User: The target is 13758_t:CDS:1 from Funneliformis, possibly one domain of it: MLEVIEVTDVPPNTPDPKILDKWTQTDVKNHFRNQFVSKMRRYNITHYELESFLSQKLIGRDLLYVTFDVTYSFGMSYGSARRIFEEIERLKLR

The starting nanobody is: QVQLQESGGGLVQPGGSLRLSCAASGTLSDLLLLGWYRQAPGKERELVASIFRVGVPKYAESVEGRFTISRDNVKNTLYLQMNSLKPEDTAMYYCRDFRSDSWGQGTQVTVSS

In silico complex, binder last:
Amino acid sequence: MLEVIEVTDVPPNTPDPKILDKWTQTDVKNHFRNQFVSKMRRYNITHYELESFLSQKLIGRDLLYVTFDVTYSFGMSYGSARRIFEEIERLKLR
Amino acid sequence: QVQLQESGGGLVQPGGSLRLSCAASGTLSDLLLLGWYRQAPGKERELVASIFRVGVPKYAESVEGRFTISRDNVKNTLYLQMNSLKPEDTAMYYCRDFRSDSWGQGTQVTVSS
């Protein structure tokens, strides 16, 4: 039986947390798409919802200011917005 | 590069109203988050209100219920409607684009009898 874990075989290619505000739009897209492979299938987040978030064309500096209400306004379910917002908050703590 | 120009400041009596405007120009793709800051003499600059492109606002506790931030994404203009003004609202008010960290020159608001 496969156990449910937070970490995948494929390490995230994540820049140093001290430079999150230098992440490009591509860095944001790659990070969140990678998280979907490892975690967000378990949380039942659809590809459509992920692409709605990524269509906002956020760079790393933008993530410093995004709140839950803003995330939810991007047109996804409450549960999906909460999971995406939690990942944004986790990035800020690194 | 984004250029910001504030207008609409002035002298007003306590309880009065003013409407500030901030016109944005230059390279304007993705004015995602805009905000108003203020700085009173001898104090640090503080965030008053901010608003995302999708229209979600945030307010400092000291102004919530009295001030309304809004934006016109066609004109690339940011607004601050200030009602029920108090002497403690006296400050230089600045517009900021958070993504580019660009600031305007400021507009003075003075509330006194």

How does it sit?

Model: All structures and outcomes here are computed, not measured. Numbering runs sequentially along each chain.

In the binder's CDR1, Leu32 rests against target Leu58 and Asp62, and Leu33 against target Tyr65. In CDR2, Phe52 covers target Tyr65, Val66 and Val70, while Val54 and Val56 meet target Phe74 and Val70 respectively. In CDR3, Phe98 contacts target Arg61 and Tyr65, Arg99 forms a salt bridge with target Asp62, and Arg96 lies near the similarly positive target Arg61.

User: Tell me whether p.Leu32Ile/p.Phe52Val, changing the residues on target Leu58 and Tyr65, gains or loses affinity.

Model: It loses much of its predicted affinity, and no reliable pose emerges. These beta-branched side chains may fill the hydrophobic surface poorly.

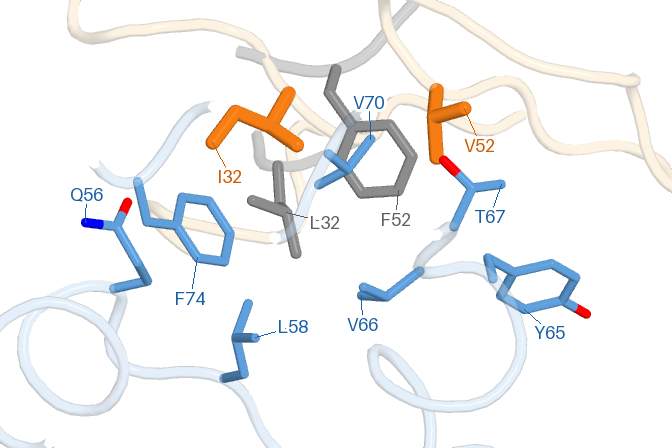
The p.Leu32Ile/p.Phe52Val edits, old side chains gray and new ones orange, with target residues including Leu58, Tyr65 and Val70 in blue. Here and below, any dashes link polar atoms that lie close in one sampled model; the text goes by what most predictions agree on, which may be fewer bonds.

User: Binder Arg53 grazes target Gln56; Arg99 contacts target Ile59, Asp62 and the Lys57 backbone. What happens with p.Arg53Leu/p.Arg99Trp?

Model: Predicted binding gets far weaker, with no dependable placement. Losing the salt bridge plausibly contributes.

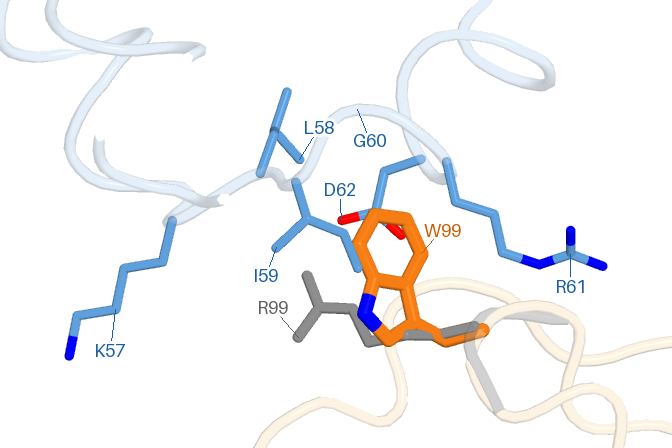
The p.Arg99Trp edit with target Ile59, Arg61 and Asp62.

User: Comment on whether p.Leu33Ser/p.Arg99Tyr, at the contacts with target Tyr65 and Asp62, favours binding.

Model: It strongly disfavours predicted binding, leaving the pose uncertain, perhaps because a hydrophobic contact and a charge pair go together.

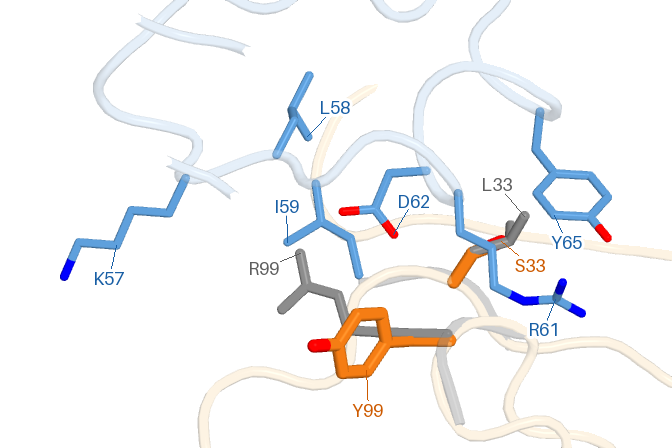
The p.Leu33Ser/p.Arg99Tyr edits with target Asp62 and Tyr65.

User: Binder Leu32 touches target Leu58 and Asp62, and Val56 only target Val70. Gain, loss or no change from p.Leu32Phe/p.Val56Tyr?

Model: A large predicted gain, making this the baseline. Phe32 keeps the old contacts and adds target Val66 and Val70; Tyr56 spans target Asp69, Val70 and Ser73. The larger rings probably bury more surface, though neither edit is tested alone.

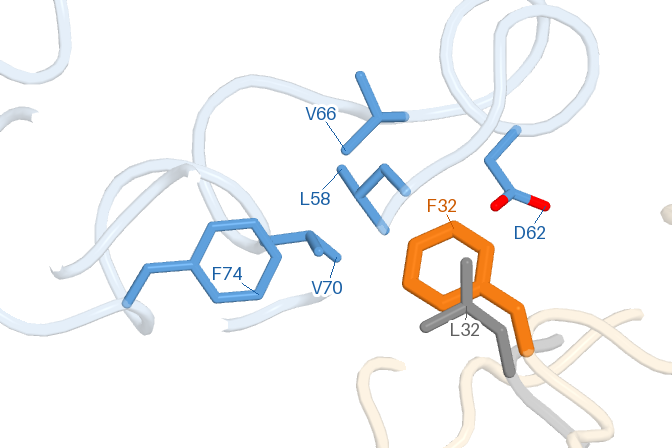
The p.Leu32Phe edit with target Leu58, Asp62, Val66 and Val70.

User: Binder Phe98 leans on target Tyr65, and Tyr56 has those new contacts. Does p.Tyr56Arg/p.Phe98Leu gain or lose affinity?

Model: It loses heavily in the prediction, with no trustworthy pose. Arginine may be a poor partner for the target's nonpolar Val70.

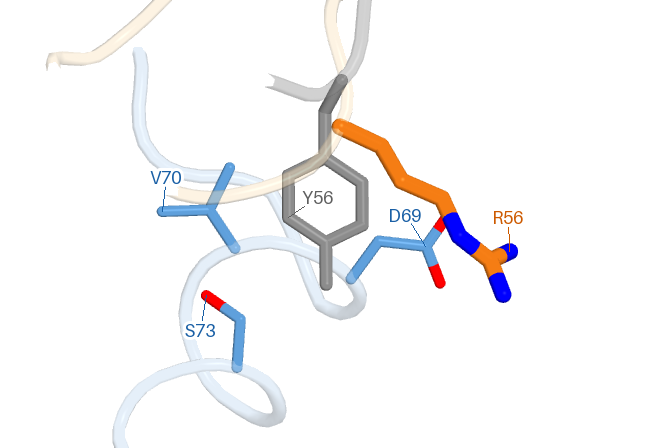
The p.Tyr56Arg edit with target Asp69, Val70 and Ser73.

User: Binder Leu33 and Phe52 share target Tyr65, while Arg99 pairs with target Asp62. What happens with p.Leu33Tyr/p.Phe52Leu/p.Arg99Ser?

Model: Modelled binding gets much weaker, and the placement is unresolved. Serine cannot replace the salt bridge, and the other edits may disturb packing.

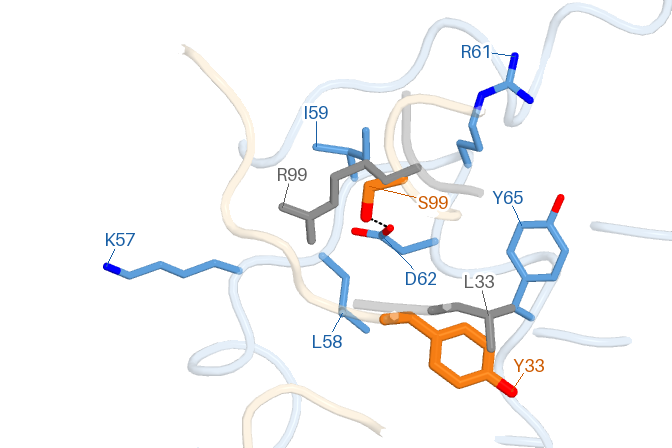
The p.Leu33Tyr/p.Arg99Ser edits with target Asp62 and Tyr65.

User: Binder Phe52 and Phe98 touch target Tyr65, and Tyr56 covers target Val70. Comment on p.Phe52Tyr/p.Tyr56Ile/p.Phe98Pro.

Model: It favours predicted binding and becomes the baseline. Tyr52 hydrogen-bonds to the target's Tyr65 backbone, Ile56 holds target Asp69 and Val70, and Pro98 preserves the contact with target Tyr65 and a backbone hydrogen bond to target Arg61.

Elsewhere, binder Lys58 gains a salt bridge to target Asp69, Val54 meets target Phe74, and Arg96 is no longer near target Arg61. Better polar pairing may explain the gain, but no single edit can be credited.

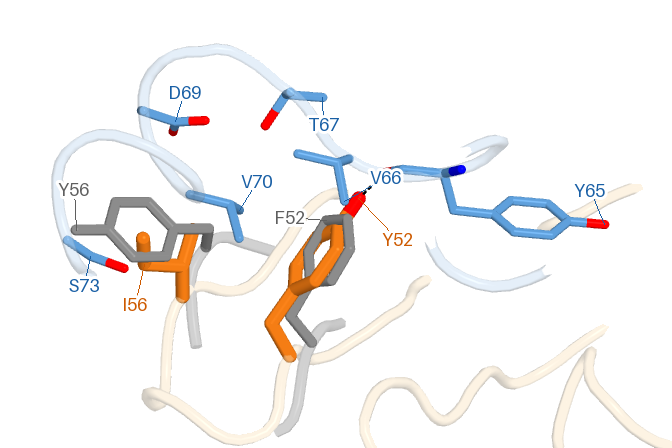
The p.Phe52Tyr/p.Tyr56Ile edits with target Tyr65, Asp69 and Val70.

User: Binder Pro57 has no stable contact, and Asp101 forms a salt bridge with target Arg61. Gain, loss or no change from p.Pro57Ile/p.Asp101Glu?

Model: Essentially no predicted change, so the baseline stays. Glu101 keeps the bridge, suggesting either acid serves. Ile57 makes no lasting contact, while binder Lys58 picks up target Thr67.

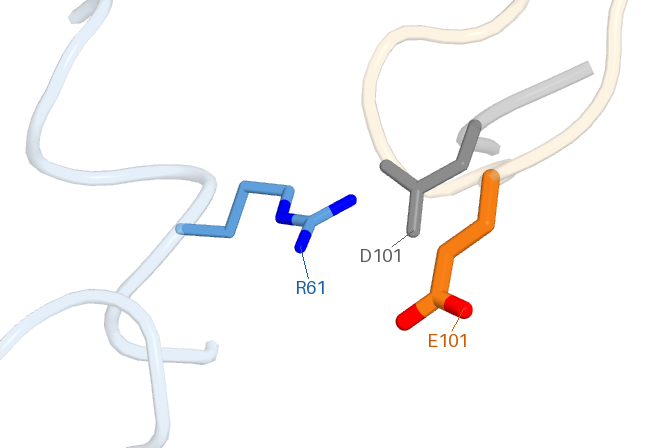
The p.Asp101Glu edit with target Arg61.

User: Tell me how affinity fares with p.Tyr52Trp/p.Arg99Lys/p.Asp101Trp, replacing the partners of target Tyr65, Asp62 and Arg61.

Model: Computed affinity falls sharply, without a credible pose. Lysine keeps the positive charge, but the tryptophans remove a hydroxyl and an acid and may be too bulky.

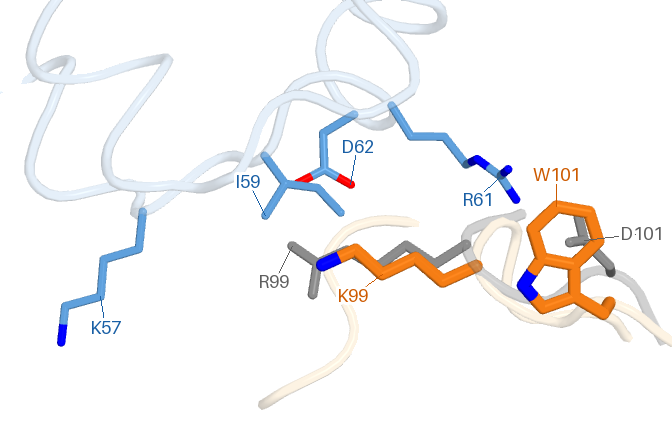
The p.Arg99Lys/p.Asp101Trp edits with target Arg61 and Asp62.

User: Binder Leu33, Arg53 and Lys58 meet the target's Tyr65, Gln56 backbone and Asp69 respectively. What happens with p.Leu33Glu/p.Arg53Glu/p.Lys58Arg?

Model: Binding is expected to weaken greatly, and no clear pose remains. Added acids may suit this surface badly, since the target already presents Asp62 and Asp69.

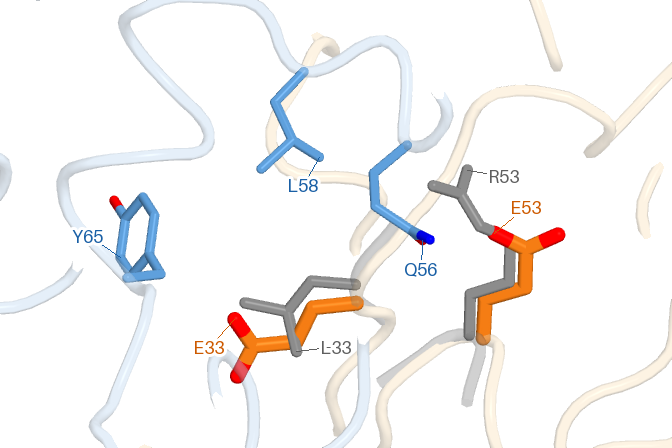
The p.Leu33Glu/p.Arg53Glu edits with target Gln56, Leu58 and Tyr65.

User: Binder Leu28, in CDR1, and Pro57 both lack consistent target contacts. Does p.Leu28Ile/p.Pro57Ile favour or disfavour binding?

Model: It favours modelled binding, and both edits join the baseline. Neither isoleucine steadily touches the target. Binder Ser100 gains a backbone hydrogen bond to target Arg61, and Lys58 reaches target Thr67. However, binder Arg96 nears target Arg61 again, and Tyr52 loses its packing against target Tyr65. The contacts offer no clear explanation; the effect may be indirect, through loop shape.

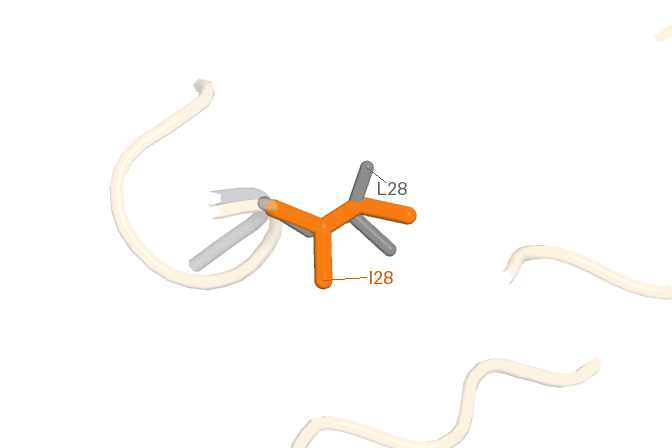
The p.Leu28Ile edit, with no target residue near enough to draw.

User: Binder Phe32 covers the patch around target Val66, while Arg53 and Ser100 hydrogen-bond to target Gln56 and Arg61. Gain, loss or no change from p.Phe32Ser/p.Arg53Val/p.Ser100Asp?

Model: A large predicted loss, with the docking uncertain. Small, polar serine probably leaves that patch uncovered, though any of the edits could contribute.

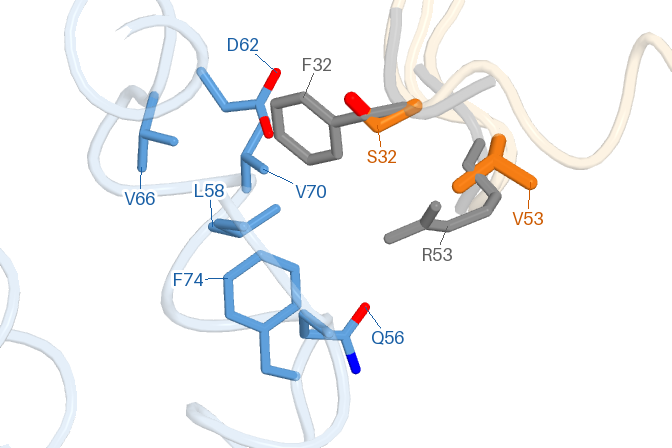
The p.Phe32Ser/p.Arg53Val edits with target Gln56, Leu58 and Val66.

User: Tell me whether p.Phe32Tyr/p.Arg99Ser/p.Ser100Thr, at contacts with target Val66, Asp62 and Arg61, gains or loses affinity.

Model: It loses substantially by prediction and cannot be placed reliably. Burying a hydroxyl could be costly, but so could removing the salt bridge.

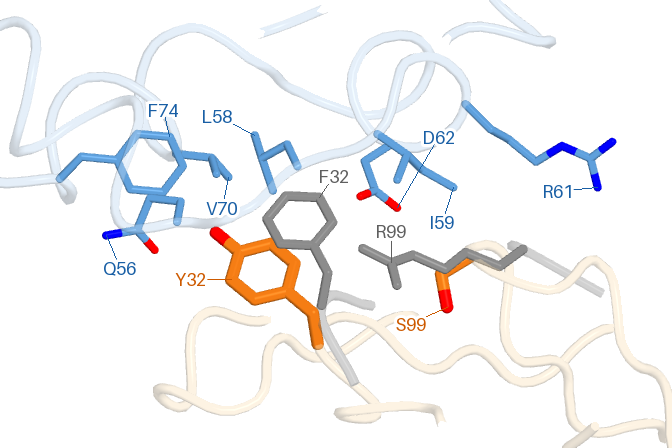
The p.Phe32Tyr/p.Arg99Ser edits with target Leu58, Ile59 and Asp62.

User: Binder Tyr52 and Ile56 share target Val70, and Arg99 still pairs with target Asp62. What happens with p.Tyr52Asp/p.Ile56Leu/p.Arg99Trp?

Model: Predicted binding gets far weaker, with no convincing arrangement. This step likely sacrifices both aromatic packing and charge pairing.

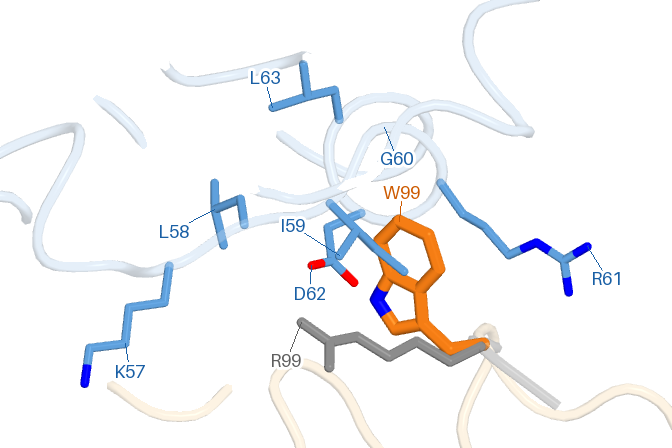
The p.Arg99Trp edit with target Ile59, Arg61 and Asp62.

User: Binder Phe32 and Tyr52 touch target Val70, while Val54 meets target Ser73 and Phe74. Comment on p.Phe32Arg/p.Tyr52Ser/p.Val54Pro.

Model: It strongly disfavours computed binding, and the pose is in doubt. Polar replacements probably match the hydrophobic patch poorly, and proline may distort CDR2.

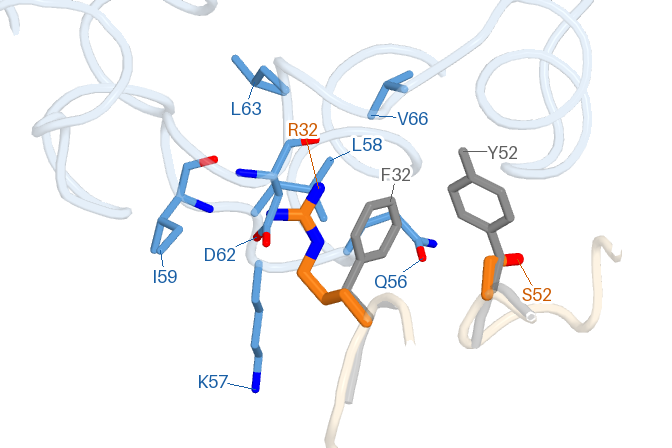
The p.Phe32Arg/p.Tyr52Ser edits with target Leu58, Asp62 and Val66.

User: Gain, loss or no change from p.Phe32Val/p.Pro98Glu/p.Asp101Lys, where the old residues touch target Val66, Tyr65 and Arg61?

Model: A steep predicted loss, without a settled pose. Valine offers less surface, and lysine may repel target Arg61.

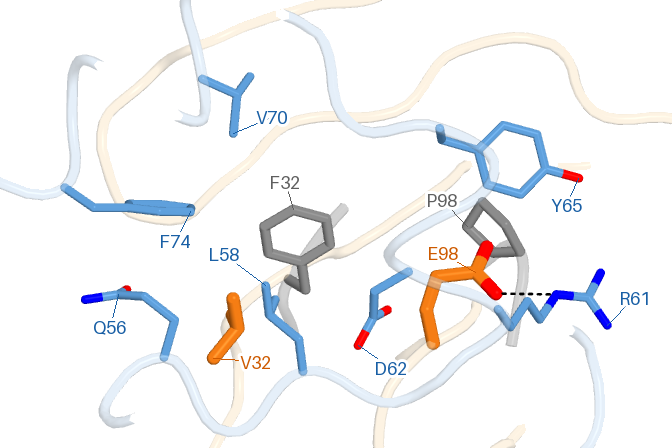
The p.Phe32Val/p.Pro98Glu edits with target Leu58, Arg61 and Tyr65.

User: Binder Leu33 rests on target Tyr65, and the Ser100 backbone bonds to target Arg61. Does p.Leu33His/p.Ser100Lys gain or lose affinity?

Model: It loses a great deal of predicted affinity. The pose shifts: binder His33 and Tyr52 both lie against target Tyr65, but Lys100 only brushes target Arg61. The missing hydrogen bond and charge repulsion are plausible causes, though histidine may contribute.

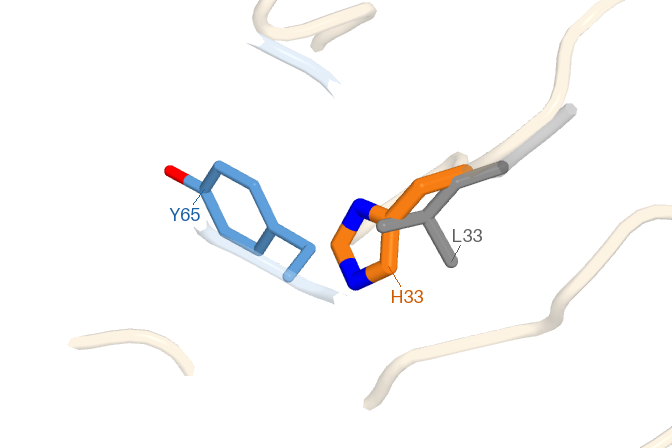
The p.Leu33His edit with target Tyr65.

User: Which design comes out best overall?

Model: The one carrying p.Leu28Ile/p.Leu32Phe/p.Phe52Tyr/p.Val56Ile/p.Pro57Ile/p.Phe98Pro, predicted to bind far better than the start, with a confidently modelled interface: QVQLQESGGGLVQPGGSLRLSCAASGTISDLFLLGWYRQAPGKERELVASIYRVGIIKYAESVEGRFTISRDNVKNTLYLQMNSLKPEDTAMYYCRDPRSDSWGQGTQVTVSS

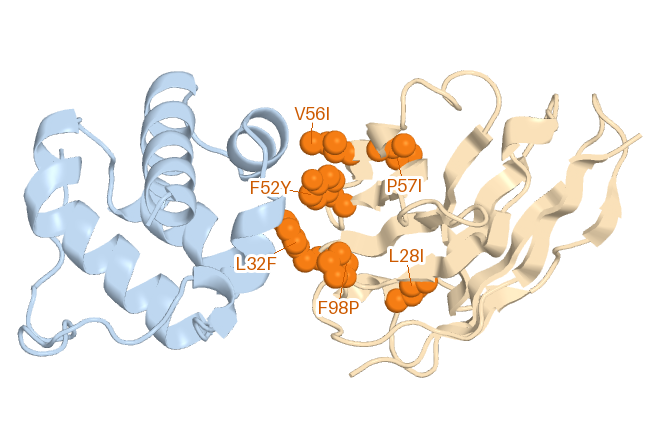
The final complex, target pale blue and binder pale orange, with side chains that differ from the start as orange spheres.

User: What does this target want from a binder?

Model: The predictions favour hydrophobic cover surrounded by matched polar groups. Binder Phe32 covers target Leu58, Val66 and Val70; Leu33 and Pro98 meet target Tyr65; and Val54 and Ile56 lie along the target helix bearing Val70 and Phe74. Binder Tyr52 supplies a ring and a hydrogen bond.

Around these, they favour positive binder Arg99 and Lys58 opposite target Asp62 and Asp69, and an acid at binder position 101 opposite target Arg61, which also takes hydrogen bonds from the CDR3 backbone. Binder Arg53 bonds to the target's Gln56 backbone.

They argue against replacing binder Arg99 or Leu33, putting small or charged residues at 32 or 52, and adding positive charge near target Arg61. Every step combines edits, so these preferences for individual positions remain inferences.